# Mutating a helical minibinder against a DUF4625 protein

The target, a DUF4625 domain-containing protein from Flavobacteriaceae: MKKTIFLSALVAIGMTFTNCSSDDDGNADTIAPTISIQSPDLNQTYSTDQGNFLGPEIAILTAQGVDNVKMETMTLTVLNSDGTVVFEETRSNNDPDNETILTISDGFETTNAGTYNVIFTATDGSGNTETSNPRTFTYED

The starting 66-residue minibinder: MSEFEREREKFIEEVREDFGDKRAKEAEDYVNEYVEKTGEKFVEENLDEAEAYFEKVREKLEKRAQ

The site on the target combines strands, carrying I60, T62, R91, T103 and S105, with a loop running from Q50 to I58 and the loop residue E109. The binder meets it with helices 2, 3 and 4. Every structure and binding outcome here is computed, not measured.

Each mutant is made from, and compared with, the best design so far, called the incumbent. Target residues are labelled as such; all others are the binder's.

1. Q: What does R64K do at the end of helix 4? A: The mutant is expected to be a stronger binder, and becomes the incumbent. Arginine lay against target N52, F53 and L54, whereas lysine only grazes target F53. Elsewhere, R23 gains a hydrogen bond to the backbone of target N52. A bulky guanidinium group may be a poor fit beside this partly hydrophobic loop.

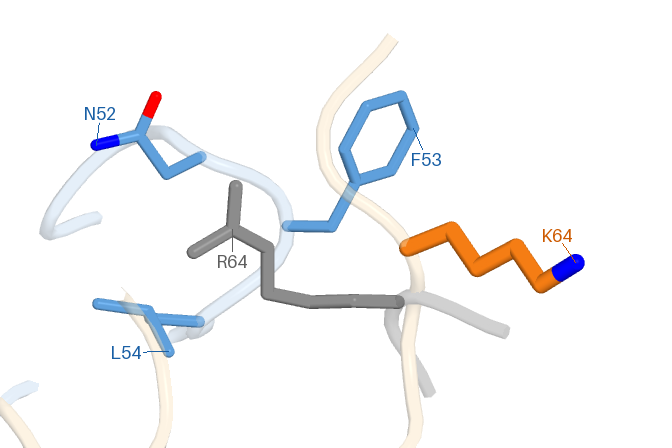
R64K beside target N52, F53 and L54, with the old side chain gray, the new one orange and target residues blue. These views use one predicted model apiece and draw its polar contacts as dashes; only those that persist from model to model count as bonds in the text.

2. Q: How does F42D/K60Q, in helices 3 and 4, fare? A: It is a far poorer predicted binder. F42 rested on target R91 and T103; aspartate hydrogen-bonds to the threonine but leaves the arginine. Q60 hydrogen-bonds to target Q50, P56 and E109, but loses lysine's salt bridge to target E109 and its bond to the target L54 backbone. Losing either the ring or the charge could be responsible.

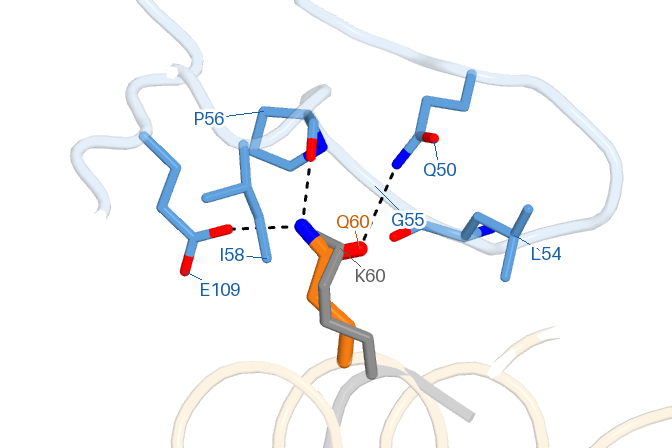
K60Q with target Q50, L54, P56, I58 and E109.

3. Q: What about K37R/L61Q, in helices 2 and 4? A: The pair is expected to hurt badly. K37 lay on target S39 and I60, and its backbone hydrogen-bonded to target Q38 and T62. Arginine keeps only the contact with target I60, and neighboring T38 lets go of target S105. Position 61 loses just a faint touch on target L54, so the disturbance around 37 is the likelier cause, though unproven.

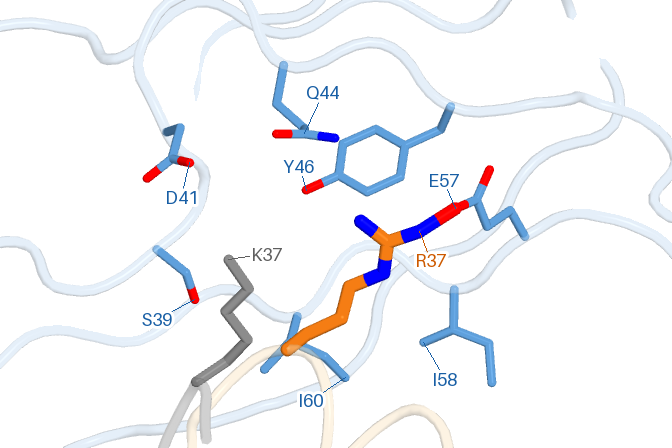
K37R with target S39, D41, I58 and I60.

4. Q: What comes of Y53F/K63R, both in helix 4? A: This is expected to enhance affinity, and both mutations are carried forward. Without its hydroxyl, the ring at 53 stays on target I58 but leaves target I60. R63 brushes target L54 as well as target F53, which lysine already grazed. Phenylalanine plausibly suits a nonpolar surface, but these small shifts do not show which mutation matters.

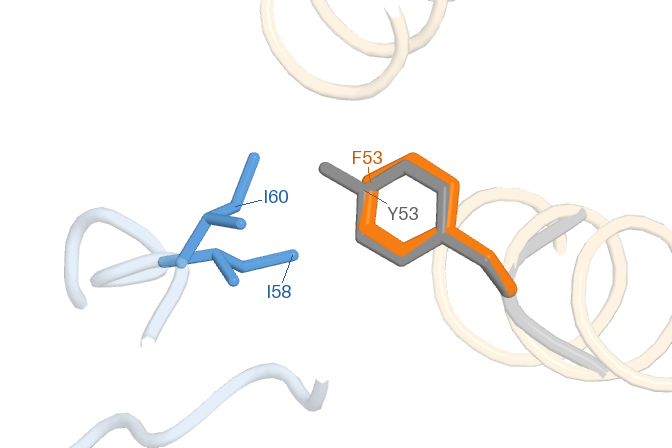
Y53F with target I58 and I60.

5. Q: Where does R23T/K56Q, in helices 2 and 4, lead? A: It gives a weaker predicted binder. Threonine loses the hydrogen bond from R23 to the backbone of target N52. Q56 keeps lysine's contacts with target I58 and G107 and adds a hydrogen bond to target E109. Threonine may be too short to reach the loop, although the charge lost at 56 could also count.

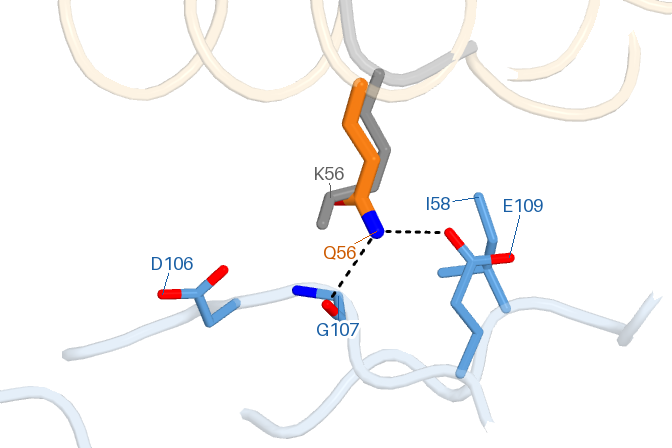
K56Q with target I58, D106, G107 and E109.

6. Q: What happens with Y34F/T38Y in helix 2? A: The pair is predicted to be very harmful. F34 hardly reaches target I60, on which the tyrosine sat. Y38 gives up threonine's hydrogen bond and close fit with target S105, merely skimming target Y46. The binder shifts, breaking its hydrogen bonds to target Q50 and N52. A large ring may not fit where threonine did.

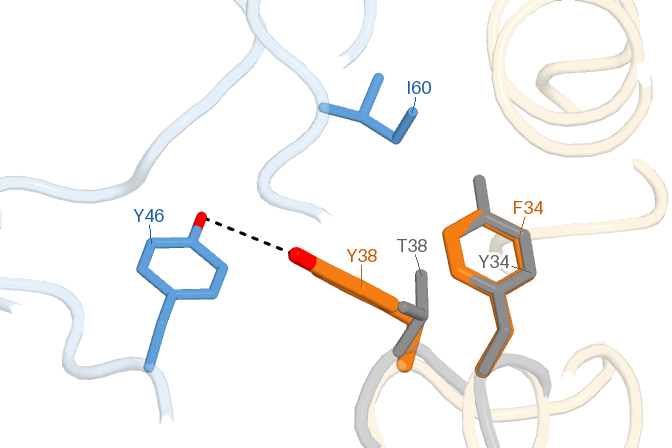
T38Y and Y34F with target Y46 and I60, the old binder laid onto the new pose.

7. Q: How does F42E/R63Y, in helices 3 and 4, compare? A: It is expected to reduce affinity. Glutamate still touches target T103 but loses target R91, despite their opposite charges. Y63 loses arginine's light contact with target F53 and L54. Neither acid tried at 42 replaces the ring against target R91, though both came with a second mutation.

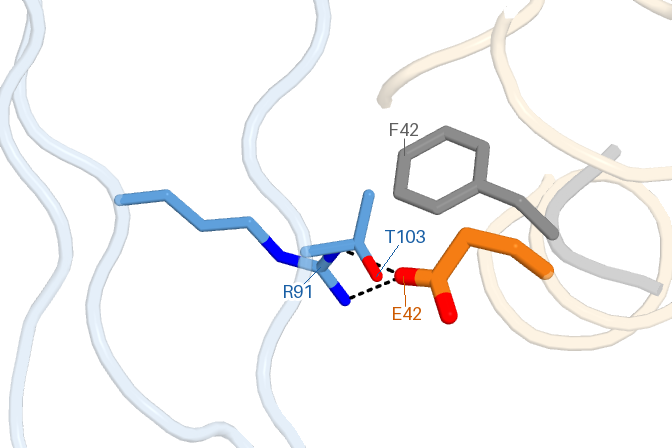
F42E with target R91 and T103.

8. Q: What is the effect of K22R/Y34F in helix 2? A: The mutant is expected to be a weaker binder. R22 turns a glancing contact with target N52 into a hydrogen bond, and F34 touches target S105 as well as target I60. However, binder F53 and K56 both come off target I58, and the K37 backbone releases target T62. Those losses may outweigh the local gains.

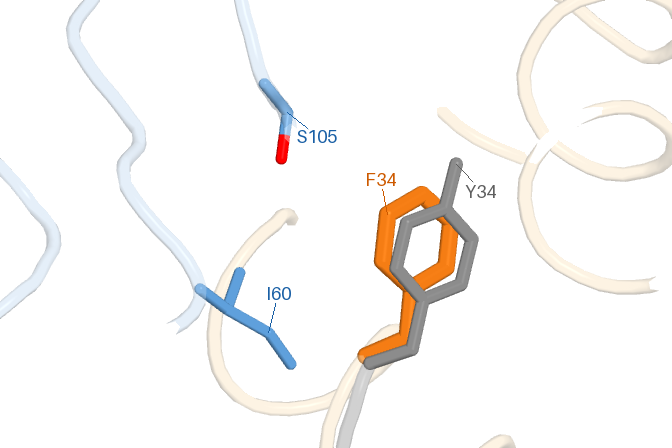
Y34F with target I60 and S105.

9. Q: What does Y30S do on its own in helix 2? A: It is expected to reduce affinity sharply. Tyrosine hydrogen-bonded to target Q50 and covered target I58, while serine makes no lasting contact. E26 also loses its bond to target N52, and K56 leaves target I58. In this design, the lost contacts may matter, as may serine's weak tendency to form a helix.

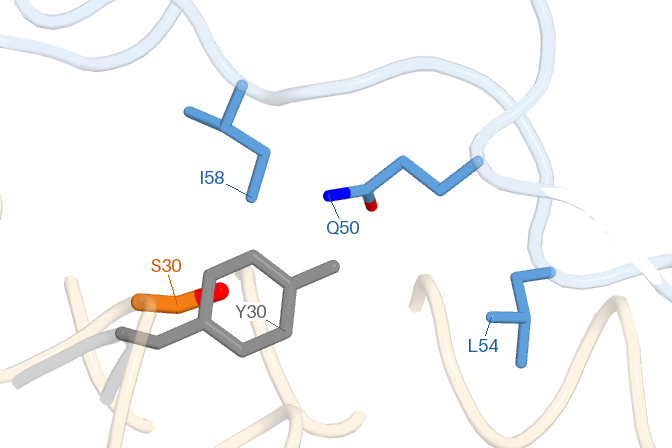
Y30S with target Q50, L54 and I58.

10. Q: And F53H/R58Y, both in helix 4? A: The result is a much poorer predicted binder. H53 sits against target D106 instead of target I58, and the binder moves, losing hydrogen bonds to target Q50 and N52. Position 58 has no stable contact before or after. The more polar histidine may suit the isoleucine surface less well, but an indirect effect of Y58 is possible.

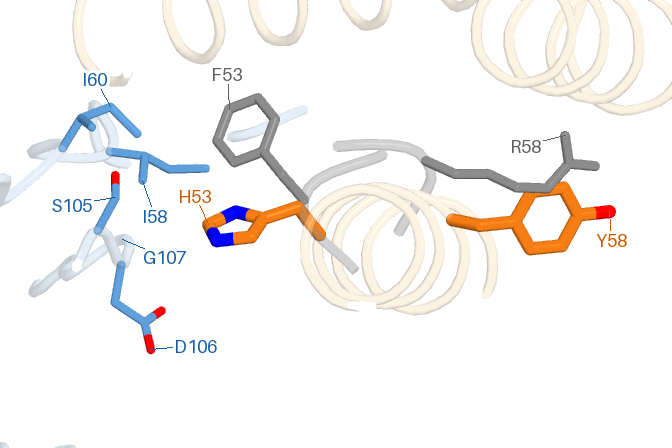
F53H and R58Y with target I58, I60, S105, D106 and G107.

11. Q: How does K37N/K60T, in helices 2 and 4, turn out? A: It is expected to hurt severely. K37 lay across target S39 and I60. K60 bonded to the backbone of target L54 and P56 and paired with target E109. The mutant cannot be placed reliably on the target, so its contacts are unknown. Shorter, neutral side chains would plausibly lack the reach and charge of the lysines.

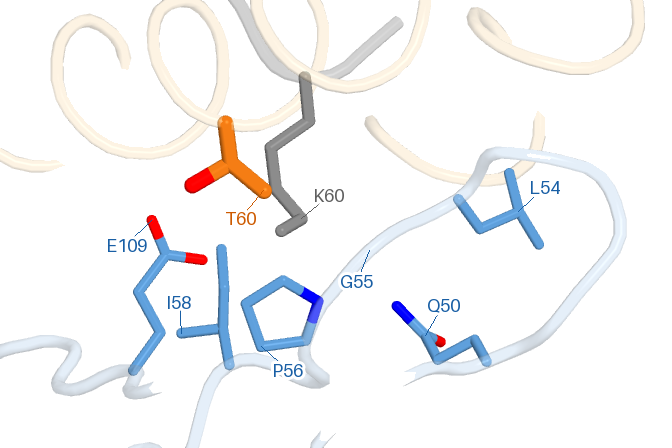
K60T with target Q50, L54, P56, I58 and E109.

12. Q: What follows from T38N alone, in helix 2? A: This is expected to be a much weaker binder. Asparagine hydrogen-bonds to target T62, but abandons threonine's bond and packing with target S105. The K37 backbone loses target T62, and F42 slips off target R91. Together with the tyrosine tried here, this suggests that threonine's compact shape and hydroxyl specifically suit these strands.

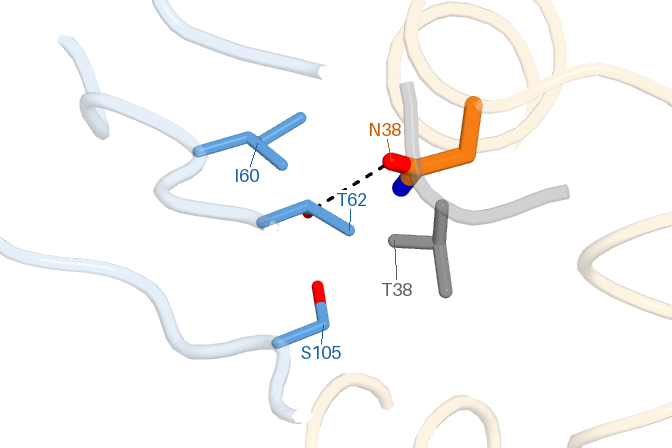
T38N with target I60, T62 and S105.

13. Q: What does R23Y/K64A do in helices 2 and 4? A: It is predicted to be helpful, and becomes the incumbent. Y23 keeps the hydrogen bond to the backbone of target N52 and adds packing on target L54. A64 settles against target F53 and L54, where lysine had only a faint contact. Y30 also gains a bond to the target I58 backbone. Both new side chains appear to suit the loop's hydrophobic face.

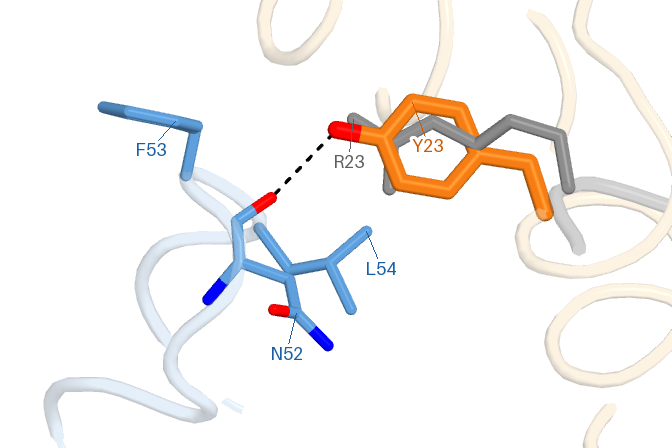
R23Y with target N52, F53 and L54.

14. Q: What about E33L/Y34S, neighbors in helix 2? A: The pair is expected to hurt greatly. Both original residues rested on target I60. The binder now takes a different pose, in which L33 and S34 only skim target Q50. Covering target I60 may help hold helix 2 in place, though the two mutations cannot be separated.

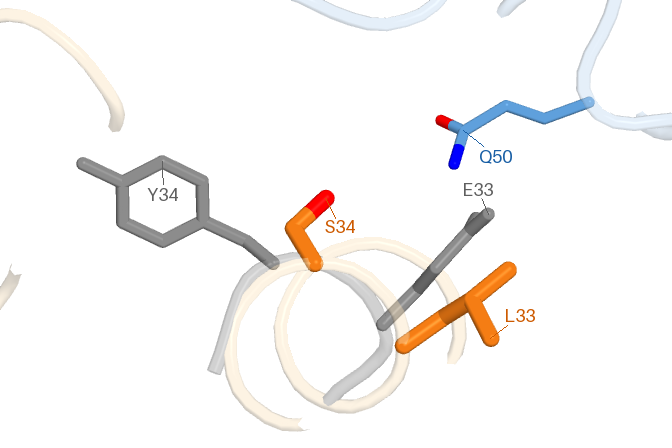
Y34S and E33L with target Q50, the old binder laid onto the new pose.

15. Q: How does Y30A fare in helix 2? A: It is predicted to be harmless, with no clear gain, so the incumbent stays. Alanine loses all of tyrosine's packing and hydrogen bonds with target Q50 and I58, while K37 picks up target I60 and T62, and K56 target I58. The contacts do not explain the contrast with Y30S. Alanine favors helices more than serine does, and this incumbent, with Y23 and A64, may depend less on position 30.

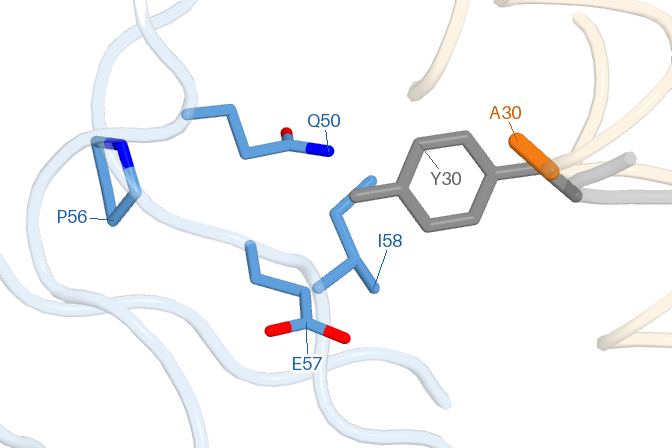
Y30A with target Q50, P56, E57 and I58.

16. Q: What comes of D48A/A64K in helix 4? A: The mutant is a poorer predicted binder. Position 48 makes no lasting contact as either residue. Lysine at 64 keeps alanine's contact with target F53 but loses target L54, suggesting that the longer, charged side chain sits less snugly against the loop.

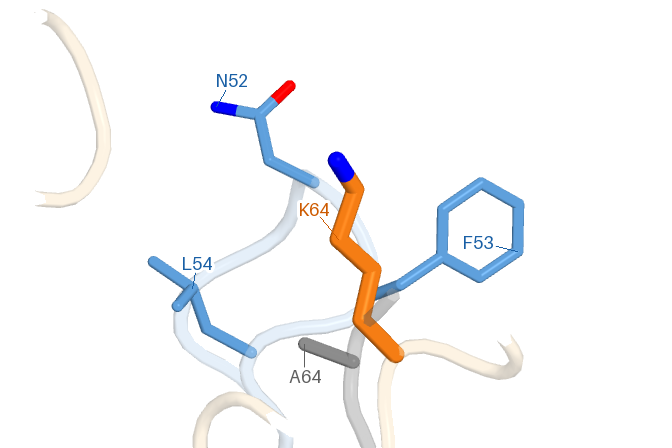
A64K with target N52, F53 and L54.

17. Q: What does D48A do by itself? A: Predicted affinity is essentially unchanged, and the mutation is not kept. Neither side chain engages the target. This points to A64K as the cause of the previous mutant's decline, and supports a small residue at 64.

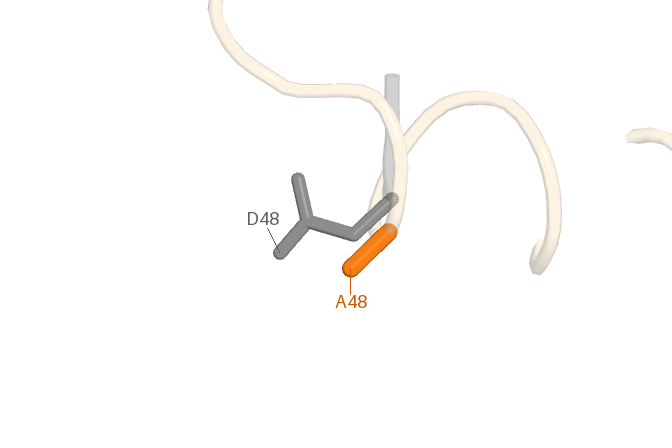
D48A, with no target residue close enough to be drawn.

18. Q: What is the effect of E26D in helix 2? A: It is expected neither to help nor to hurt, and the incumbent stands. The shorter acid still lies against target L54. Y23 and K37 gain contacts while Y30, E33 and K60 lose some, and these changes may roughly cancel.

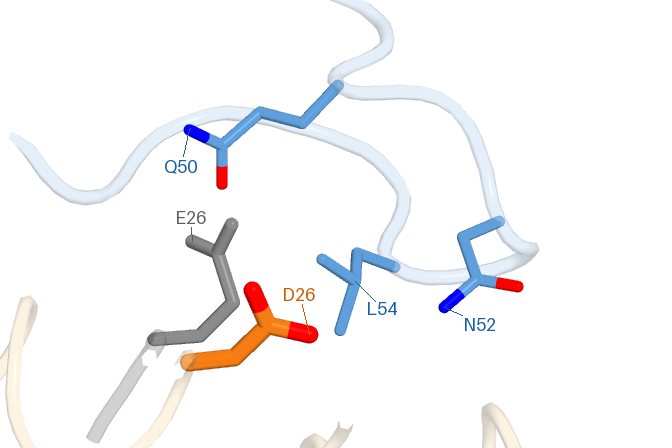
E26D with target Q50, N52 and L54.

The best design is mutant 13, which carries R23Y/Y53F/K63R/R64A. It has a confidently modelled interface and is expected to be a far stronger binder than the start.

Its sequence: MSEFEREREKFIEEVREDFGDKYAKEAEDYVNEYVEKTGEKFVEENLDEAEAFFEKVREKLERAAQ

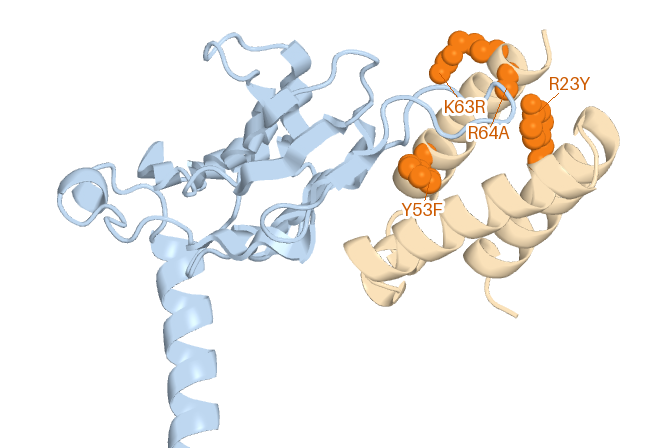
The final complex, with the target pale blue, the binder pale orange and side chains that differ from the start as orange spheres.

So what does this target want? At the loop holding target N52, F53 and L54, the predictions favor a small, nonpolar residue at 64, with alanine ahead of lysine and lysine ahead of arginine. Tyrosine at 23 goes with it, offering both a hydrogen bond and a ring. On the strands they favor threonine at 38, which bonds to target T62 and S105.

With less certainty, because the evidence comes from paired mutations, they favor aromatic rings at 34 (tyrosine) and 53 (phenylalanine) over target I60, and at 42 against target R91 and T103. They also favor long, positive side chains: K37 near target D41, K56 near target D106, and K60 and R63 at target E109.

The predictions argue against asparagine at 38 and serine at 30 and, more tentatively, against a bulky ring at 38, acids at 42, or polar replacements for the rings at 34 and 53. In the best design, alanine at 30 or 48 and aspartate at 26 are each predicted to be tolerated.